# Nanobody changes against ClpS

The target is the ATP-dependent Clp protease adapter protein ClpS from Verrucomicrobiota.

Target sequence: MNAVDAPAHEGQTRTKKKSDKPWQVVVLDDPVNLMEYVSRVLTNIFGFSTEKAKELMMAVHQKGRAVVWVGNREKAEMYVNQLHSAQLHATLDRAE

Starting nanobody, numbered sequentially: EVQLVESGGGLVQAGGSLRLSCVASGIIYSFENMAWYRQPPGNERDWVATILNSDTTYADSVKGRFTVSRDNAKNTLYLQMNSLEPEDTATYYCWDPTNQIWGQGTLVTVSS

Co-folded model of the target and the binder:
Amino acid sequence: MNAVDAPAHEGQTRTKKKSDKPWQVVVLDDPVNLMEYVSRVLTNIFGFSTEKAKELMMAVHQKGRAVVWVGNREKAEMYVNQLHSAQLHATLDRAE
Amino acid sequence: EVQLVESGGGLVQAGGSLRLSCVASGIIYSFENMAWYRQPPGNERDWVATILNSDTTYADSVKGRFTVSRDNAKNTLYLQMNSLEPEDTATYYCWDPTNQIWGQGTLVTVSS
């Protein structure tokens, strides 16, 4: 009379580990914003050196996108929101 | 051309500590936006930690046990790993997400 099969779904029968797969913050090309402005925004938000910010800006211009940060979802969303507040196109992707 | 080289891996007993290093060959490298990843045997790579300037972020599985730091004078990125567990066994990589440059990896084996 005992419900033997019920514990399989409610106990610790799930052996899946928490996923540590990161989120990427991606800046996208934007025909409206000047390249110098994009570079300055990247420096202001992420603290990149002038040289690194220019490299990333060139990648956005030449390849249409650049990854600027990787990590947990909460912080990645914070960075995307800051980029949007600076009127840059940005998105959040799962890293492979 | 920048090459990232990790070192400091090895065999350690559970509960032990190791410090990994990542250096860039060929030029001076700032390590301003870097990540650590690990690949357990037979599994995909997992994110471990990110450093952006002085701000660090950790995967839940290593939070409180691992610390990322940087020594700009030595042009070196570090991963201090404490309270190691067998589940931490993996090849550890440093990674530059903005230029998408992977290091060669260093093997860490944590025995019971």

All structures and binding effects here are computed, and none is measured.

## N53M and T98F

The binder's N53, in CDR2, hydrogen-bonds to the backbone of target F46 and G47, while T98, in CDR3, rests on target L56 and V68. Together, N53M and T98F are predicted to impair binding severely. No reliable complex emerges. Lost hydrogen bonds or the added bulk could be responsible, and both changes are dropped.

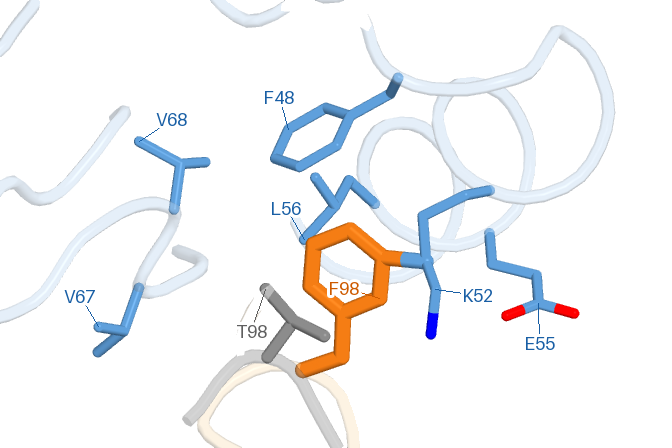
T98F near target F48, K52, L56 and V68, with the old side chain gray, the new one orange and target residues blue. Dashes in these pictures mark polar contacts in a single prediction; the text follows the consensus of the predictions, so the two can differ.

## T57V, D96Q and P97Y

In CDR2, T57 lies against target W69 and K75 and hydrogen-bonds to the lysine. In CDR3, D96 grazes target K52 and P97 touches V70. The changes leave a far weaker predicted binder, with no dependable placement. Valine lacks threonine's hydroxyl and tyrosine may crowd the target's strand, but the effects cannot be separated.

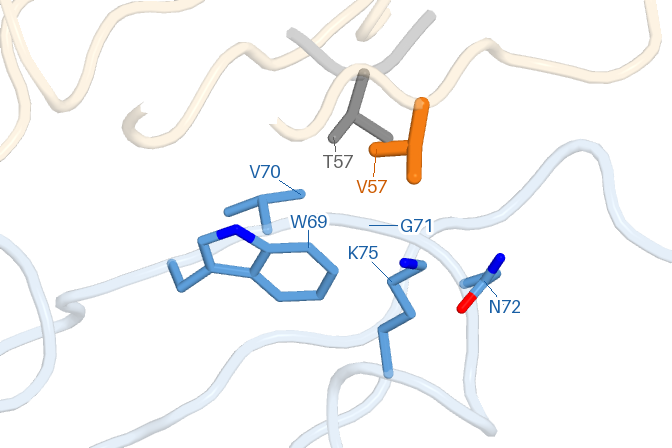
T57V beside target W69, V70 and K75.

## Y29K and P97V

Y29, in CDR1, has no lasting contact with the target, and P97 sits against target V70. This mutant is predicted to bind better and becomes the best design so far. V97 reaches target W69 as well as V70, although T57 stops leaning on target K75 and W95 leaves target V70. Since K29 stays clear of the target, valine's fit against the hydrophobic strand is the likelier cause, though it is not tested alone.

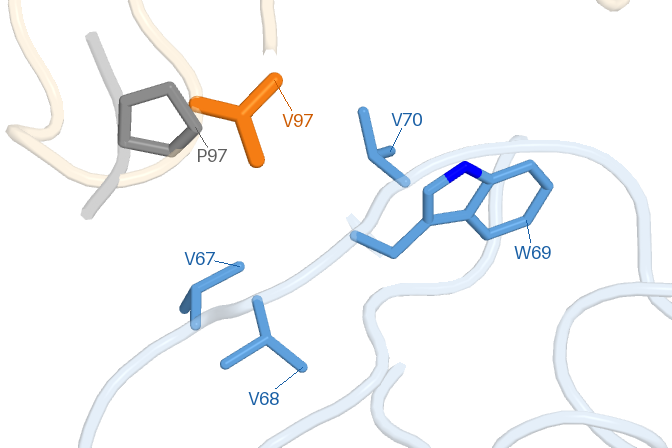
P97V beside target V67, V68, W69 and V70.

## L52F and N53L

These CDR2 neighbors play different roles: L52 nestles among target F46, F48 and W69, and N53 bonds to the target's loop backbone. Changing both sharply impairs predicted binding. The model cannot settle on a complex, perhaps because phenylalanine is too large or because leucine's side chain cannot hydrogen-bond.

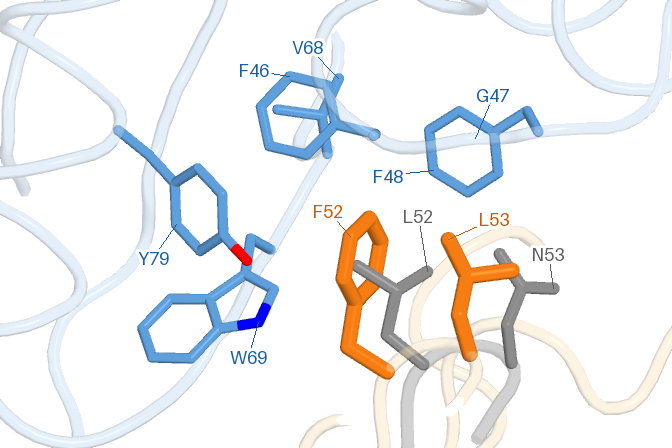
L52F and N53L near target F46, G47, F48 and W69.

## L52G

This change removes the side chain lying among target F46, F48 and W69. It leaves a weaker predicted binder. Glycine makes no sustained contact, and neighboring N53 settles against target G47 while losing its bond to F46. The aromatic cluster appears to need a hydrophobic partner.

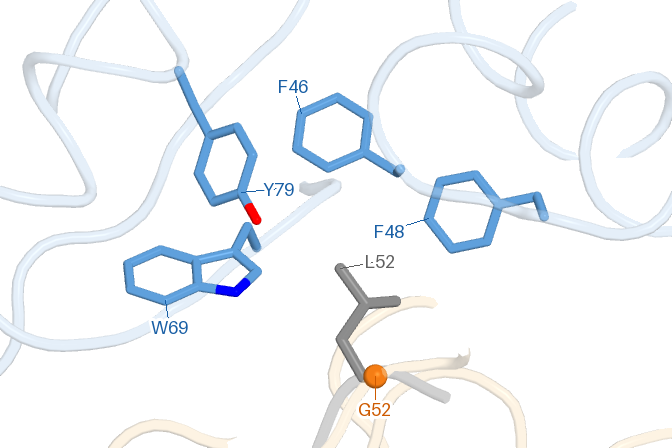
L52G facing target F46, F48, W69 and Y79.

## T50F

T50, in CDR2, lies against target W69 and V70 and hydrogen-bonds to the V70 backbone. The T50F mutant is expected to bind far worse. No credible pose is found, suggesting that a ring cannot fit where the binder approaches the strand so closely.

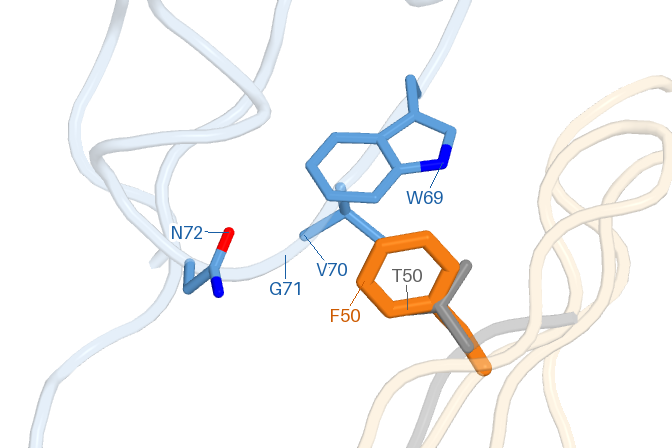
T50F, laid onto the earlier design's pose, near target W69, V70 and G71.

## T98M

In the best design so far, T98 hydrogen-bonds to target K52 and touches L56. T98M barely moves predicted binding and is not kept. Methionine gives up the hydrogen bond but lies along target F48, K52 and L56, which may be an even trade.

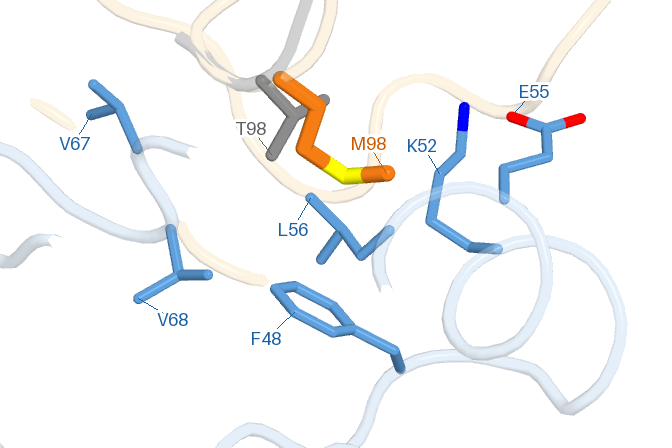
T98M beside target F48, K52 and L56.

## T57W

The binder's T57 rests on target W69 and hydrogen-bonds to K75. T57W leaves a weaker predicted binder. Tryptophan touches both residues, but the hydrogen bond disappears, as does the salt bridge from binder D55 to target K75. Extra bulk seems a poor substitute for the lysine's polar partners.

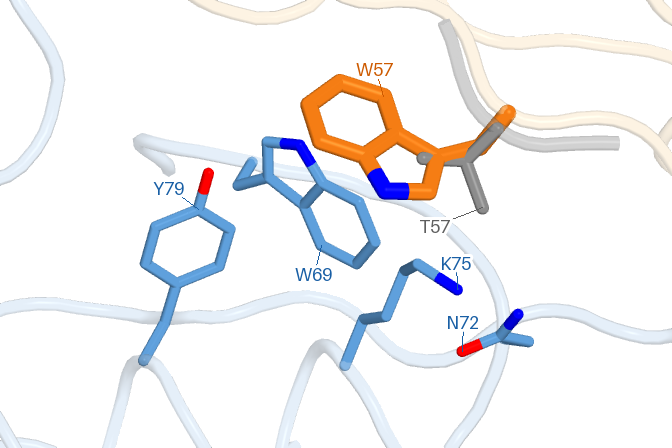
T57W beside target W69 and K75.

## T50V, L52M and T57S

All three CDR2 residues touch target W69. T50 also bonds to the target's V70 backbone, L52 meets F46 and F48, and T57 bonds to K75. The mutant is predicted to bind far worse, and its position on the target is unresolved. Each change is chemically mild, so this surface may demand a precise fit, but no single change can be blamed.

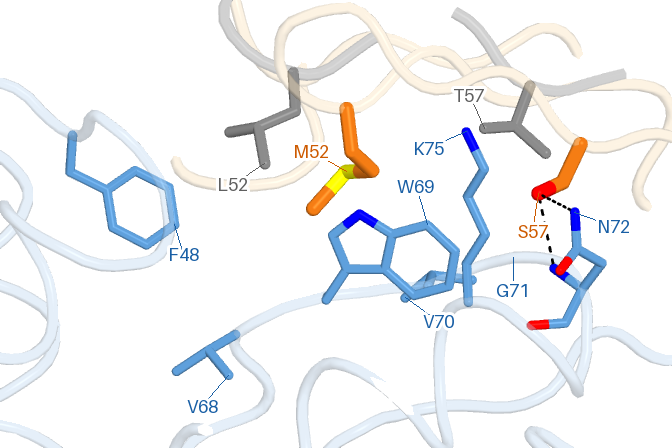
L52M and T57S near target F48, W69, V70 and K75.

## N33L

N33, in CDR1, touches target F48 and hydrogen-bonds to the V68 backbone. N33L improves predicted binding and is carried forward. Leucine fits against target F48, V68 and W69, and binder E32 also comes to touch F48. Filling this hydrophobic patch apparently outweighs losing the V68 bond, along with N53's bond to target F46 and V97's contact with target W69.

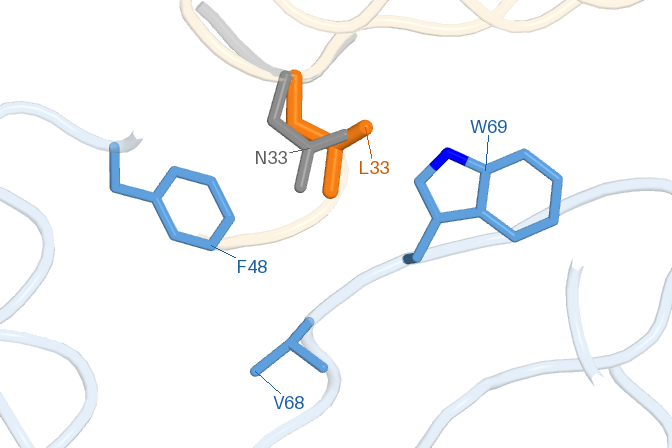
N33L beside target F48, V68 and W69.

## S30T

S30, in CDR1, has no persistent target contact. S30T leaves an about equally good binder in the prediction and is not kept. Threonine touches target K52 and hydrogen-bonds to it, but this seems to add little, perhaps because water competes for the lysine.

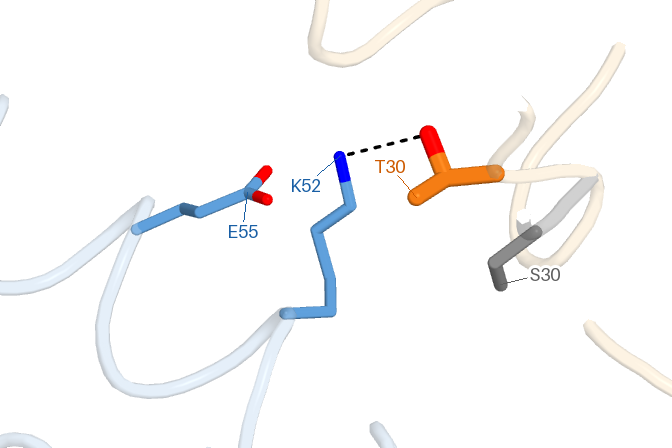
S30T near target K52 and E55.

## S30D, F31M and N99S

Neither S30 nor F31 in CDR1 holds on to the target, and N99 in CDR3 only brushes target K52 and E55. The mutant is expected to bind better and becomes the best design so far. D30 forms a salt bridge with target K52, despite the like charge of E55 nearby. Binder T98 also closes against that lysine, while E32 leaves target F48. M31 and S99 make no lasting contact, so the salt bridge is a plausible explanation, though D30 is not tested alone.

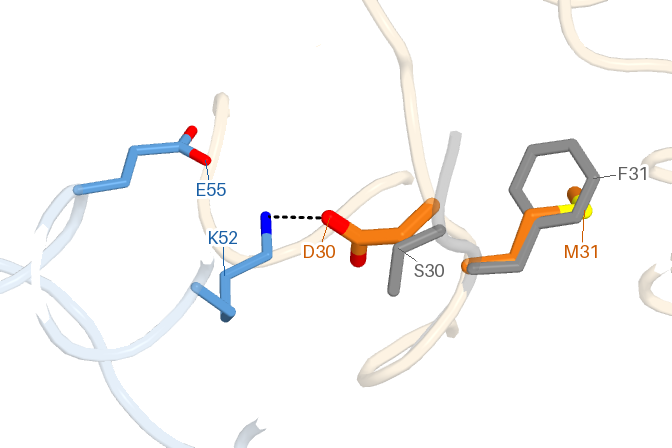
S30D and F31M near target K52 and E55.

## E32N and L33K

In CDR1, E32 hydrogen-bonds to target S49, including its backbone, and lies against S49 and K52. L33 fills the target's F48, V68 and W69 patch. These changes greatly impair predicted binding, and no trustworthy complex forms. Burying a lysine in that patch is the likelier problem, although E32N may contribute.

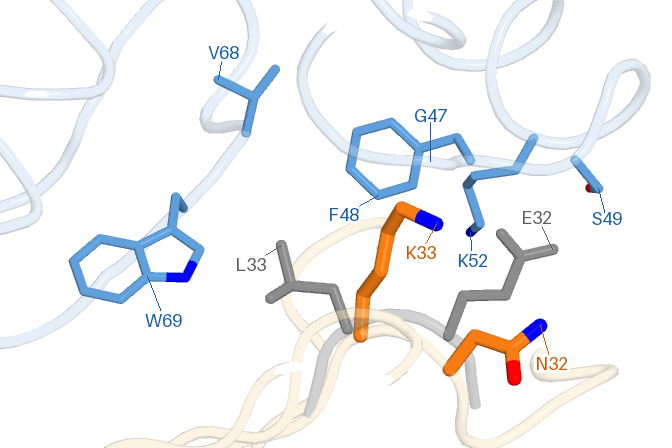
L33K and E32N, laid onto the earlier design's pose, near target F48, S49, K52, V68 and W69.

## L52F

Here the leucine among target F46, F48 and W69 is changed alone. L52F leaves a far weaker predicted binder, with no convincing pose. Aromatic neighbors might seem to invite another ring, but the space is probably too tight. This change could also account for the earlier result with N53L.

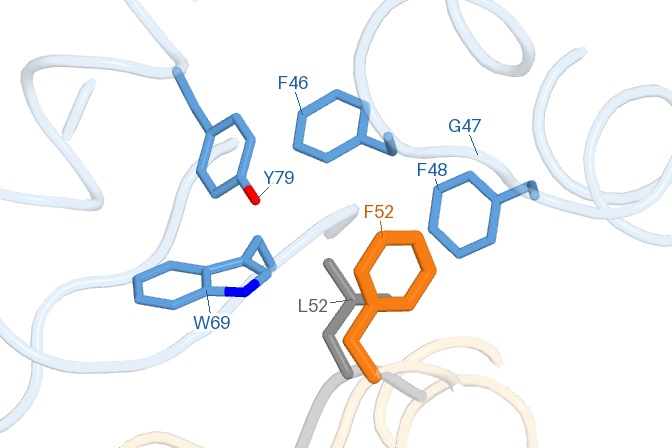
L52F near target F46, F48, W69 and Y79.

## E32W

The binder's E32 bonds to target S49 and lies beside K52. The E32W mutant is predicted to bind about equally well and is not kept. Tryptophan bonds to the target's F46 backbone and covers G47 and F48, and binder T98 reaches F48 too. The S49 bonds and binder D30's salt bridge are lost, but so is the close approach of like charges between binder D30 and target E55, and between binder D46 and target D20. Gains and losses appear to cancel.

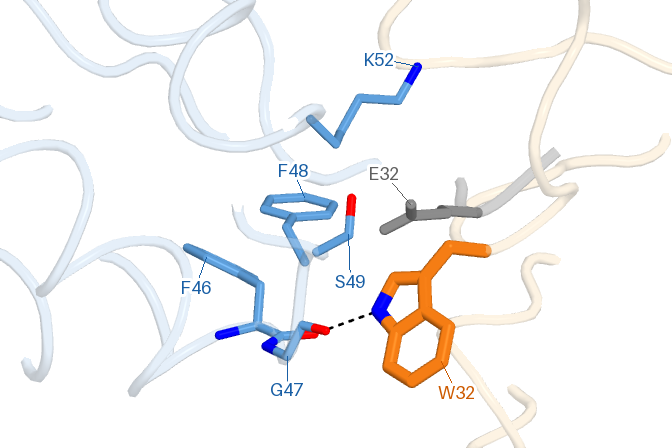
E32W beside target F46, G47, F48, S49 and K52.

## L52V and Q100L

L52 occupies the target's aromatic cluster, while Q100, in CDR3, only skims target V67. The pair impairs predicted binding. Valine still touches target F46, F48 and W69, but L100 has no stable contact. Binder L33 loses target W69, and T98 shifts from target K52 toward E55. The shorter valine may fill the cluster less well, although Q100L could share the blame.

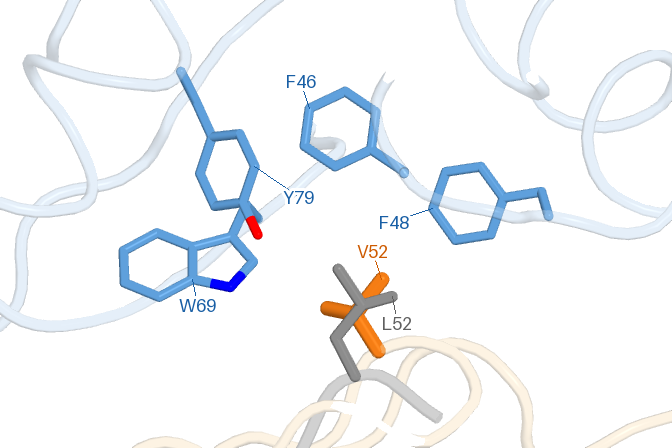
L52V facing target F46, F48 and W69.

## T50R, D55Q and Q100V

T50 sits against target W69 and V70, bonding to the latter's backbone. D55, also in CDR2, forms a salt bridge with target K75, and Q100 lightly touches target V67. The changes leave a far weaker predicted binder that cannot be placed reliably. Arginine may crowd the strand, as phenylalanine seemed to, and glutamine removes the charge that pairs with the lysine.

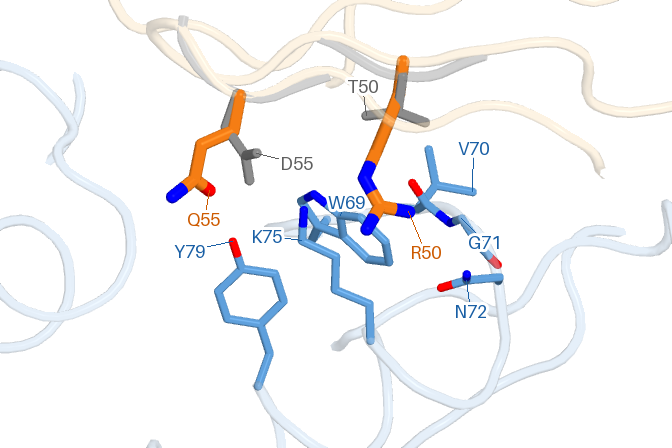
T50R and D55Q, laid onto the earlier design's pose, near target W69, V70 and K75.

## The final design

The best design overall carries Y29K, S30D, F31M, N33L, P97V and N99S. It is predicted to bind far better than the starting nanobody, with a confidently modelled interface.

Final sequence: EVQLVESGGGLVQAGGSLRLSCVASGIIKDMELMAWYRQPPGNERDWVATILNSDTTYADSVKGRFTVSRDNAKNTLYLQMNSLEPEDTATYYCWDVTSQIWGQGTLVTVSS

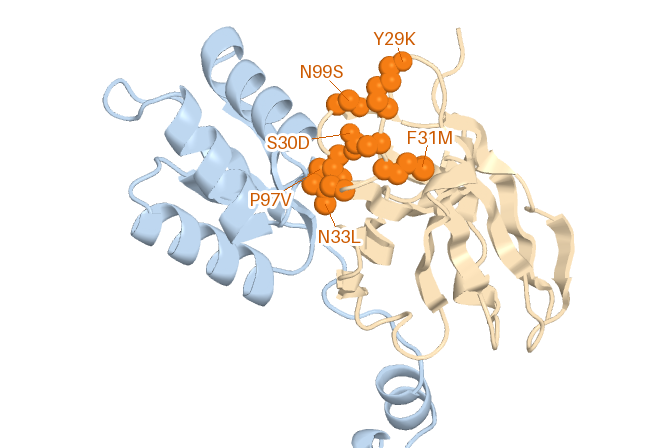
The final complex, with the target pale blue, the binder pale orange and side chains that differ from the start as orange spheres.

## What this target wants

The predictions favor medium-sized aliphatic side chains against the target's F46, F48 and V67–V70 surface. Leucine at binder position 33 is the clearest single gain, leucine at 52 beats every alternative tried, and valine at 97 probably helps. Threonine suits position 50, close to the target's V70 backbone. Framework Y37 and W47, never changed, cover target P22.

Around that core, the predictions favor polar partners: binder D55 and T57 for target K75, probably D30 for target K52, and N53 for the target's G47 backbone, though N53 is never changed alone. Binder positions 32 and 98 are more forgiving, accepting tryptophan and methionine respectively.

The predictions argue against aromatic rings at binder positions 50, 52 and 57, against shrinking 52, and, less certainly, against positive charge at 33 or 50.